# Designing a nanobody against the bacterial protein YcfA

The nanobody studied here covers a patch of helix, strand and loop on YcfA, a putative bacterial RNA-binding protein of the HicA-like mRNA interferase family. Part of the patch is a charged turn between strands, and the rest is formed by helices and a connecting loop, where leucines mix with polar and acidic residues. Every structure and outcome below comes from computation, not from measurement.

Target sequence, possibly one domain of the protein: MSNISVLKPQEVVRILENLGFVEVRQKGSHKQFRHQDGRGTTVPFHKSRDISPRLLRQIANDIGLSVEEMLESQ

Starting nanobody: DVQLVESGGGLVQPGGSLRLSCAASGFTSSIDRMGWFRQAPGKEREFIGAISSDGSKTWYAYSEKGRFTISRDNSKNTLYLQMNSLRPEDTAVYYCAARSRGAKYPGAYNYWGQGTLVTVSS

Structure prediction before any mutation:
Amino acid sequence: MSNISVLKPQEVVRILENLGFVEVRQKGSHKQFRHQDGRGTTVPFHKSRDISPRLLRQIANDIGLSVEEMLESQ
Amino acid sequence: DVQLVESGGGLVQPGGSLRLSCAASGFTSSIDRMGWFRQAPGKEREFIGAISSDGSKTWYAYSEKGRFTISRDNSKNTLYLQMNSLRPEDTAVYYCAARSRGAKYPGAYNYWGQGTLVTVSS
Repeated sequence: MSNISVLKPQEVVRILENLGFVEVRQKGSHKQFRHQDGRGTTVPFHKSRDISPRLLRQIANDIGLSVEEMLESQ
Repeated sequence: DVQLVESGGGLVQPGGSLRLSCAASGFTSSIDRMGWFRQAPGKEREFIGAISSDGSKTWYAYSEKGRFTISRDNSKNTLYLQMNSLRPEDTAVYYCAARSRGAKYPGAYNYWGQGTLVTVSS
């Protein structure tokens, strides 16, 4: 149950914060994150919806990590 | 103790192509990936993408959408950015950057080149 690359939005946000990203704005349900080096990504924040594996991979690409590296940063 | 030097910038017409290079020297064995960033006038620095030190994995920011290709020469510490179908909006200073293994914030880029200017203008 816990070994699937399916994360809740709050888990993704925690990972981004552990990696040095900060929330810089929110548009509706979408939170925008940036790192001081210039990387950035957007996380849809709906507490009742998981982040799909496809979206998680897109977020990982935006921040220059593999999904595996993101999961190691929980 | 790691130096990065970009080259290949210049003036190019809209629709044209340009290939940037980044030569890495010094204590490069500590580098686990290299990437490209750019900063257009009046804008924040923007991540383009990265490649692992062995060349086996690449990451592209979603906004890039396939016009740019990152590669490296496996026998050299040289990073490339192939840019196709260039537009005036691609005018920026392009930076090569590298991430050392064990950086304080995992994923953080801590070595930077001086930048090379790309101007896309007719």

Residues are numbered sequentially along each chain, not by an antibody scheme. The starting binder uses both its framework and its variable loops, CDR1 to CDR3. Framework residues F37, E44, R45 and W112 meet the target between R34 and R39, while F47 and Y62 reach the region around target D62. Each mutant is compared with the baseline, the best design so far.

## The turn at D37 and the loop at G64

Problem: In the binder's CDR3, what follows from A to S at position 108?

Solution: A predicted loss, so alanine stays. A108 grazes target H35, D37 and R39, whereas serine grazes only R39, and binder E44 stops packing against target R34. A small nonpolar group may suit this spot better than a hydroxyl.

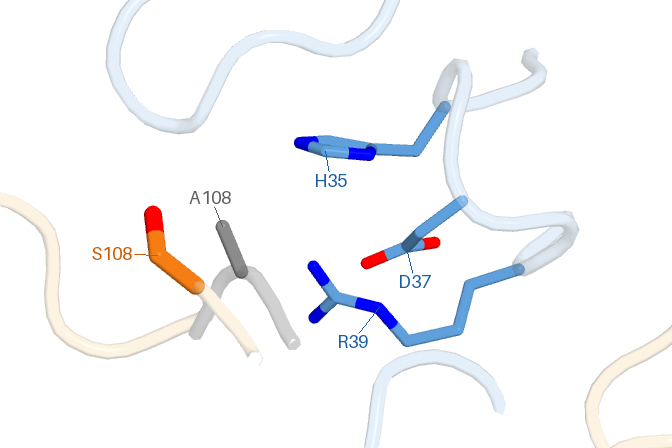
A to S at position 108, with the old side chain in gray, the new one in orange and target H35, D37 and R39 in blue. Here and below, any dashes link polar atoms that lie close in one sampled model; the text counts only contacts that most of the models share.

Problem: A mutant combines R to D at position 33 in CDR1 with W to L at position 59 in CDR2. How does it fare?

Solution: It comes out far behind in the prediction and is dropped. In the baseline, R33 forms a salt bridge with target E69 and a hydrogen bond to the G64 backbone. Binder W59 covers target N61, G64 and L65 and hydrogen-bonds to the L65 backbone. The mutant cannot be placed reliably, but aspartate could repel E69, and leucine lacks tryptophan's broad ring and hydrogen-bond donor.

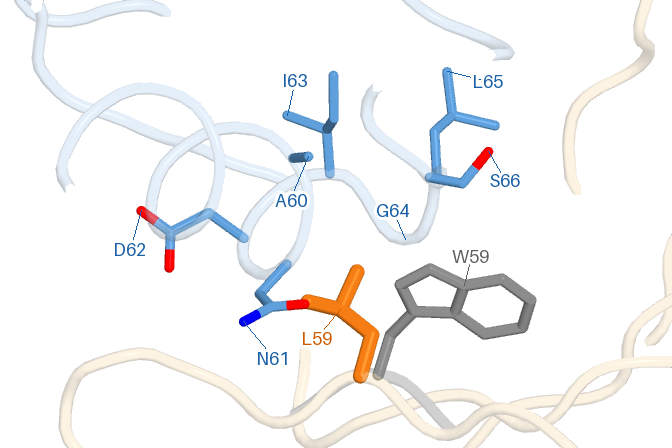
W to L at position 59, overlaid on the baseline pose beside target N61, G64 and L65.

Problem: What happens in CDR3 with A to K at position 108 and Y to R at position 109?

Solution: The pair is predicted to destabilize the complex greatly and is not kept. Baseline Y109 rests against target R39 and hydrogen-bonds through its backbone to D37, with binder A108 close to both. No dependable pose emerges for the mutant, though long, positive side chains might crowd and repel R39.

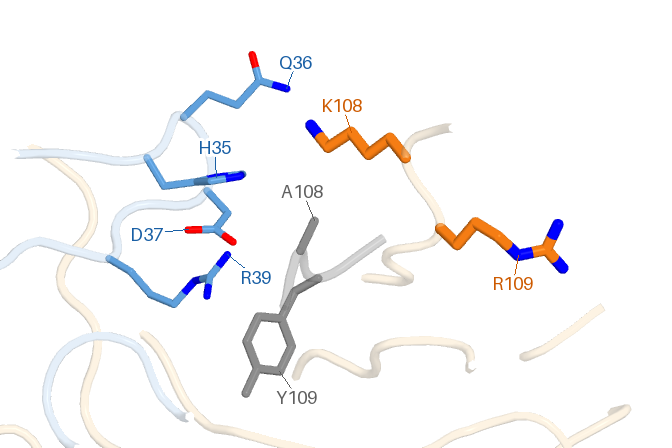
A to K at position 108 and Y to R at position 109, overlaid on the baseline pose near target D37 and R39.

Problem: How does R to N at position 33, with Y to G at position 109, compare?

Solution: This is a far poorer predicted binder, and the starting design remains the baseline. The mutant's placement is uncertain. It gives up both the charge that pairs with target E69 and the ring that lies against target R39, and this result alone cannot separate their costs.

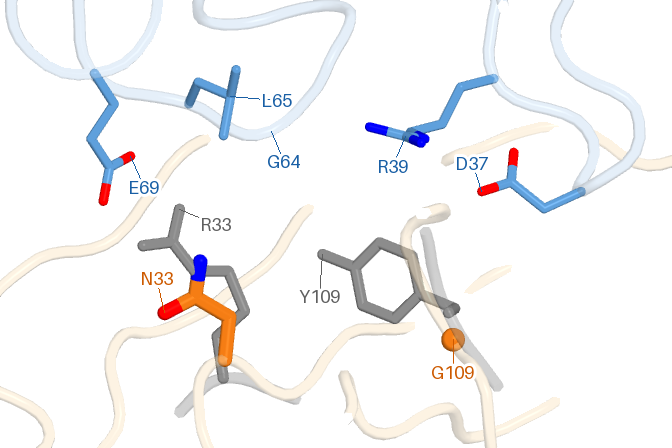
R to N at position 33 and Y to G at position 109, with target D37, R39, G64 and E69.

## The surface around L19, R39 and E69

Problem: CDR3 receives Y to Q at position 105 and G to A at position 107. What is the effect?

Solution: The predicted effect is positive, and both mutations enter the baseline. Y105 lies against target L19 and G20, while glutamine only brushes N18, L19 and S73. Binder position 107 keeps its backbone hydrogen bond to target R39. These contacts do not explain the gain. Alanine may stiffen the loop, but neither mutation is tested alone.

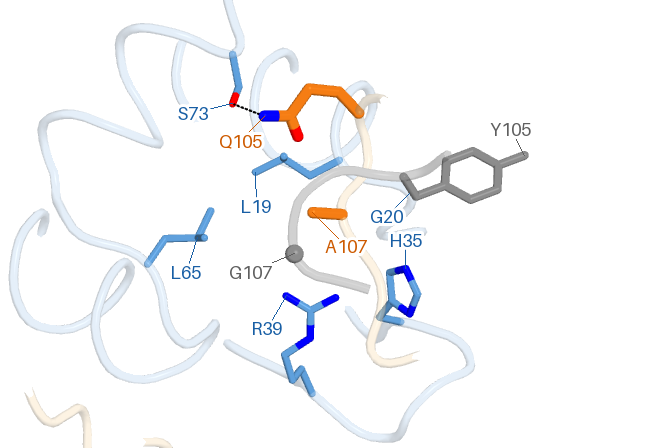
Y to Q at position 105 and G to A at position 107, with target L19, G20, R39 and S73.

Problem: What comes of R to N at position 33 together with K to S at position 57 in CDR2?

Solution: The prediction is essentially unchanged, and neither is adopted. N33 loses the bonds to target E69 and G64, and S57 loses a faint contact with target S66, which binder W59 now packs against. R33 thus seems dispensable here, suggesting that glycine at 109 drove the earlier loss.

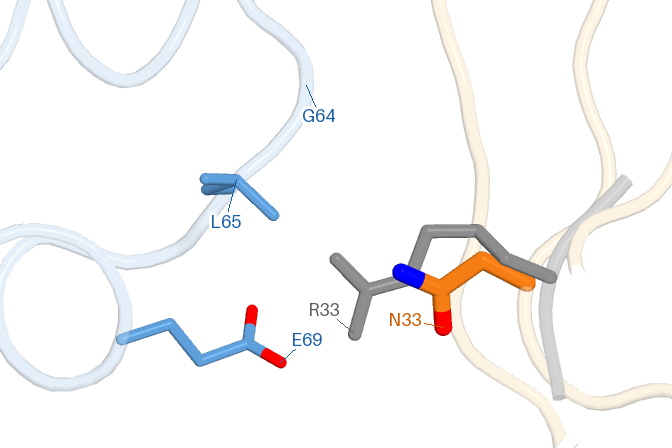
R to N at position 33, beside target G64, L65 and E69.

Problem: Where does R to A at position 33, with N to P at position 110 in CDR3, leave the design?

Solution: It comes out ahead in the prediction and becomes the baseline. Neither new residue contacts the target steadily. Binder R99 takes over the hydrogen bond to the target G64 backbone, and binder A107 settles against target L65, although Y109 loses its backbone bond to target D37. Removing arginine may make room for R99, or proline may shape CDR3 favorably.

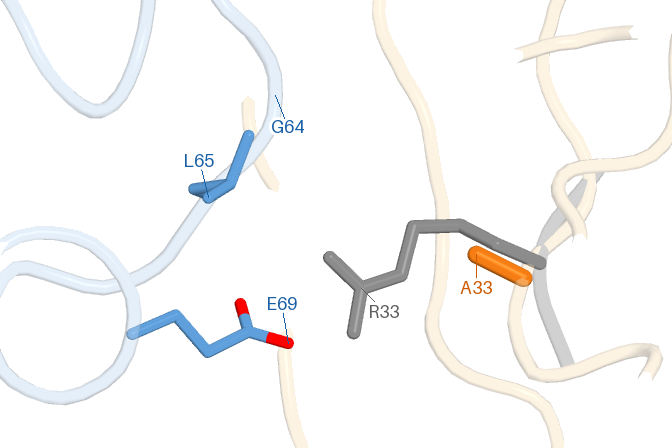
R to A at position 33, beside target G64, L65 and E69.

Problem: What does Y to F at position 109 do on its own?

Solution: It is predicted to destabilize the complex, so tyrosine is retained. Both rings lie against target R39. The only chemical difference is tyrosine's hydroxyl, which appears to matter, although no steady contact shows why.

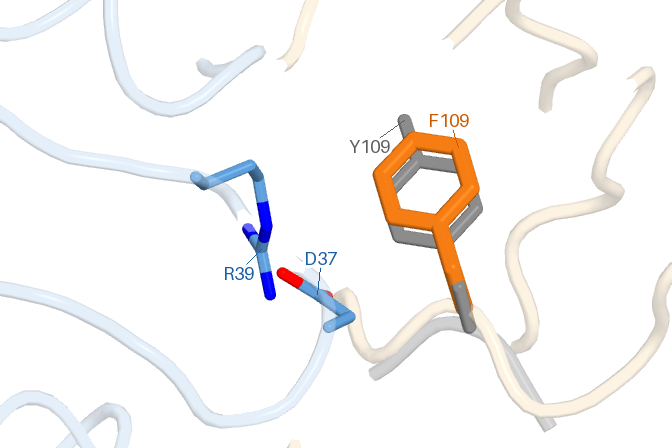
Y to F at position 109, next to target D37 and R39.

Problem: How does the binder respond to A to K at position 107?

Solution: With a predicted gain, and K107 joins the baseline. Lysine preserves alanine's backbone hydrogen bond to target R39 and its packing against L65. It adds packing against target L19 and E69 and a salt bridge to E69, while binder W59 gains contact with target S66. Lysine probably fits because its hydrocarbon stem can lie along the leucines while its charged tip reaches the glutamate.

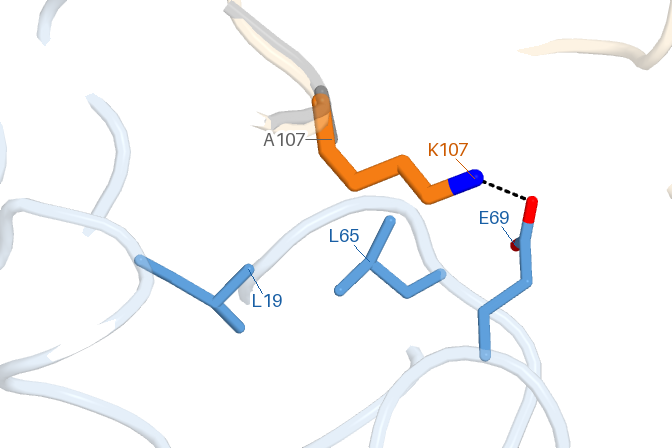
A to K at position 107, among target L19, L65 and E69.

## The binder's CDR2 and CDR3 contacts

Problem: What results from W to Y at position 59 plus Y to N at position 109?

Solution: A large predicted loss, leaving the baseline as it is. W59 spans target N61, G64, L65 and S66, and tyrosine may be unable to reproduce that coverage or the bond to the L65 backbone. Asparagine also removes the ring beside target R39. Without a trustworthy pose, both explanations are tentative.

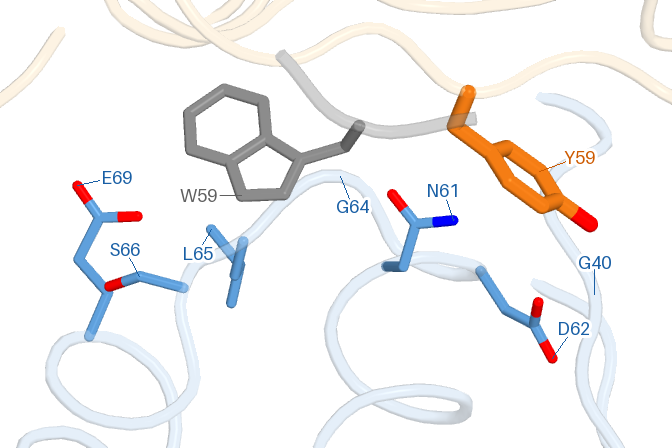
W to Y at position 59, with target N61, G64, L65 and S66.

Problem: A to S at position 108 is now paired with Y to H at position 109. How do they fare?

Solution: The predicted effect is strongly negative, and both are discarded. Serine, like alanine, only skims target R39. Histidine still lies against R39 and even adds a hydrogen bond to target D37, so the contacts leave the loss unexplained. An extra hydrogen bond does not guarantee a better prediction.

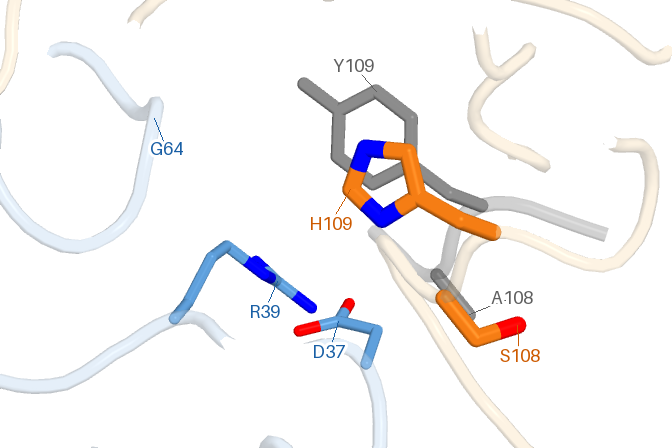
A to S at position 108 and Y to H at position 109, near target D37 and R39.

Problem: What is the outcome of K to S at position 104 and Q to Y at position 105, both in CDR3?

Solution: The mutant is a poorer predicted binder and is set aside. Position 104 has no steady target contact before or after. Q105 brushes target H35, whereas the restored tyrosine finds no lasting partner, and binder W59 loses its packing against target N61. The cause may be indirect, through loop shape or charge.

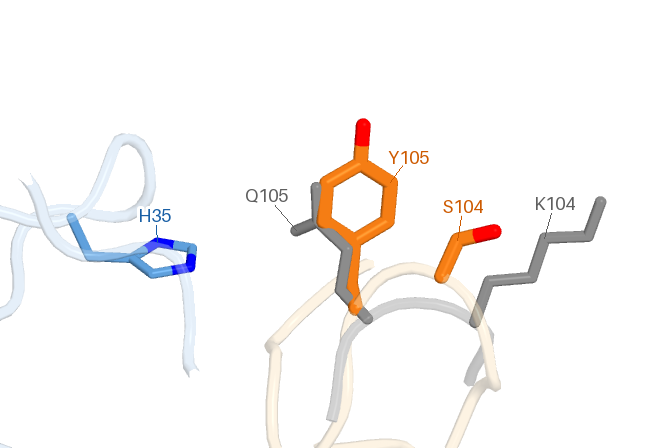
K to S at position 104 and Q to Y at position 105, with target H35.

Problem: How does A to G at position 108 perform alongside Y to F at position 109?

Solution: The pair falls behind in the prediction, and the baseline holds. Glycine adds a faint touch on target D37 and the ring stays against R39, but binder K107 loses its packing against target L19. Phenylalanine alone is already unfavorable, so glycine's share is unclear.

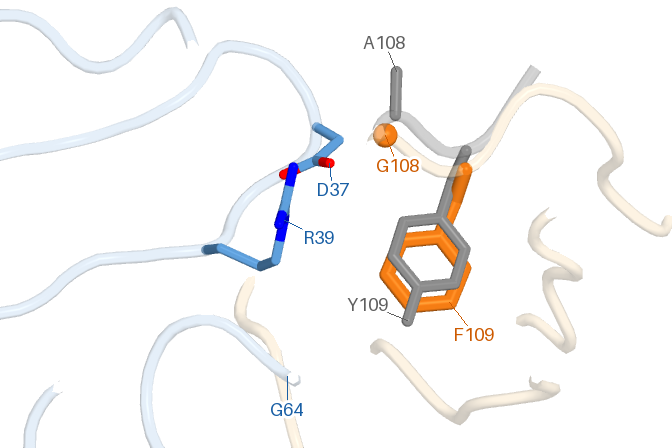
A to G at position 108 and Y to F at position 109, near target D37, R39 and G64.

## CDR3 facing E69 and R39

Problem: What follows from R to Q at position 99 and Y to A at position 109?

Solution: They are predicted to destabilize the complex severely and are not carried forward. Baseline R99 bonds to the target G64 backbone and pairs with E69. Glutamine cannot form that salt bridge, and alanine offers target R39 little surface. Either could contribute, but the mutant has no reliable pose to inspect.

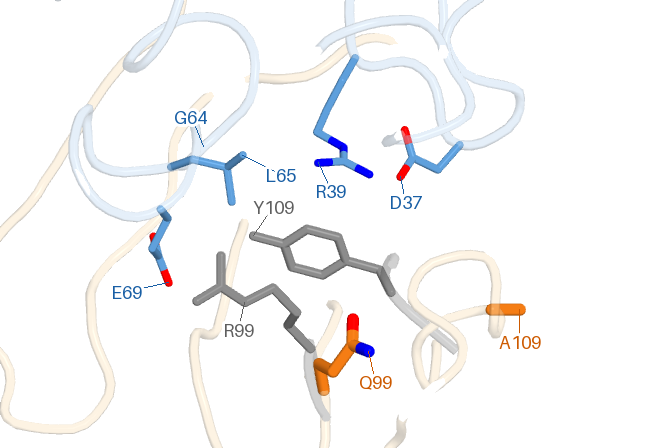
R to Q at position 99 and Y to A at position 109, overlaid on the baseline pose with target R39, G64 and E69.

Problem: What does K to P at position 107 change?

Solution: It brings a predicted loss, so lysine stays. Proline retains only the packing against target L65, giving up L19 and E69. Having no backbone NH, it is also poorly equipped for the hydrogen bond to target R39, which disappears. Binder W59 loses its packing against target S66, and a new salt bridge from binder R101 to target E69 apparently cannot compensate.

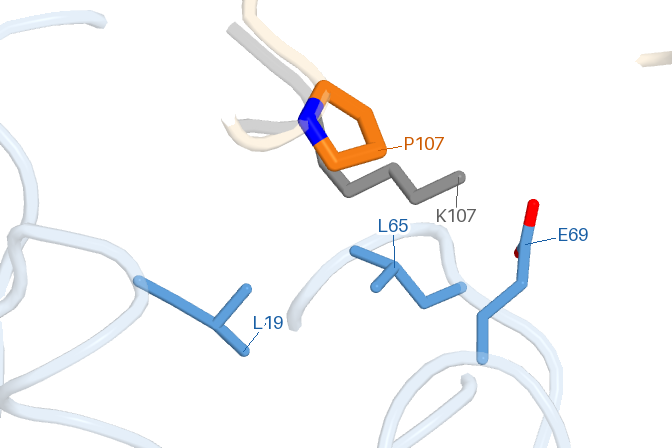
K to P at position 107, among target L19, L65 and E69.

Problem: How does K to H at position 107, with Y to I at position 109, compare with the baseline?

Solution: It is a much poorer predicted binder and is rejected. Histidine lies against target L65 and E69 but lacks the L19 contact, the salt bridge and the backbone bond to R39. Isoleucine still meets R39. Binder F37 also stops packing against target D37, and W59 loses its bond to the target L65 backbone, suggesting that the pair disturbs the wider interface.

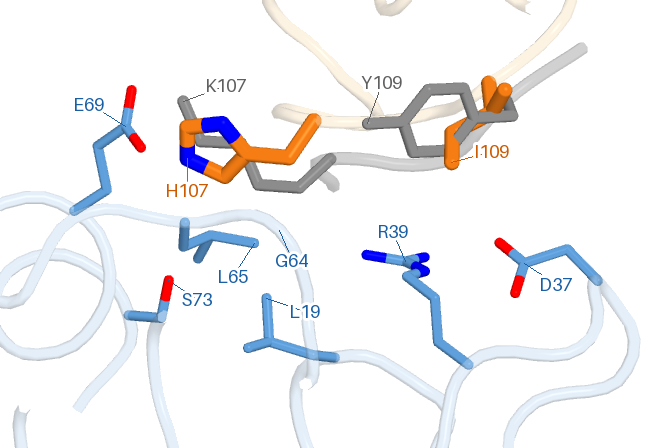
K to H at position 107 and Y to I at position 109, with target L19, R39, L65 and E69.

## The whole interface

The best design overall is a far better predicted binder than the start. It carries R to A at position 33, Y to Q at position 105, G to K at position 107 (by way of alanine) and N to P at position 110.

Final nanobody: DVQLVESGGGLVQPGGSLRLSCAASGFTSSIDAMGWFRQAPGKEREFIGAISSDGSKTWYAYSEKGRFTISRDNSKNTLYLQMNSLRPEDTAVYYCAARSRGAKQPKAYPYWGQGTLVTVSS

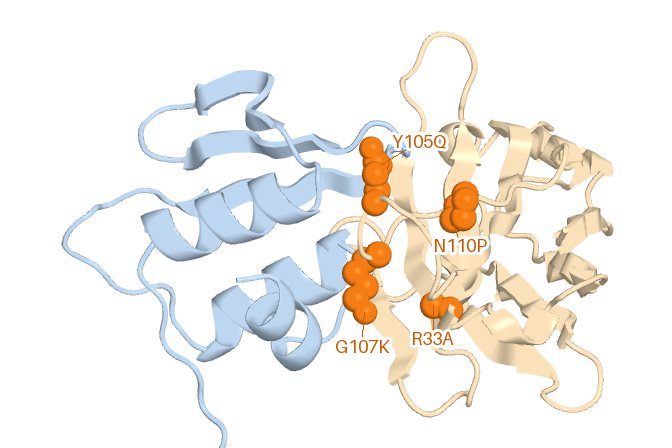
The final complex, with the target in pale blue, the binder in pale orange and the side chains that differ from the start as orange spheres.

The predictions favor a long, positive side chain at binder position 107, where lysine covers target L19 and L65, pairs with E69 and keeps a backbone bond to R39. They also favor tyrosine at 109, against target R39, and alanine at 108. Binder W59 along the target's G64 loop and R99 beside target E69 look worth keeping, though they are changed only together with other residues. Likewise, A33, Q105 and P110 are supported only by paired mutations.

The unmutated framework carries the rest of the modelled interface. Aromatic F37, F47 and W112 cover the target from D37 to R39, charged E44 and R45 engage target R34 and D37, and Y62 meets target Q58 and D62.

The predictions argue against proline at 107, serine at 108 and replacing Y109: every mutant lacking that tyrosine falls behind, even when only its hydroxyl is removed.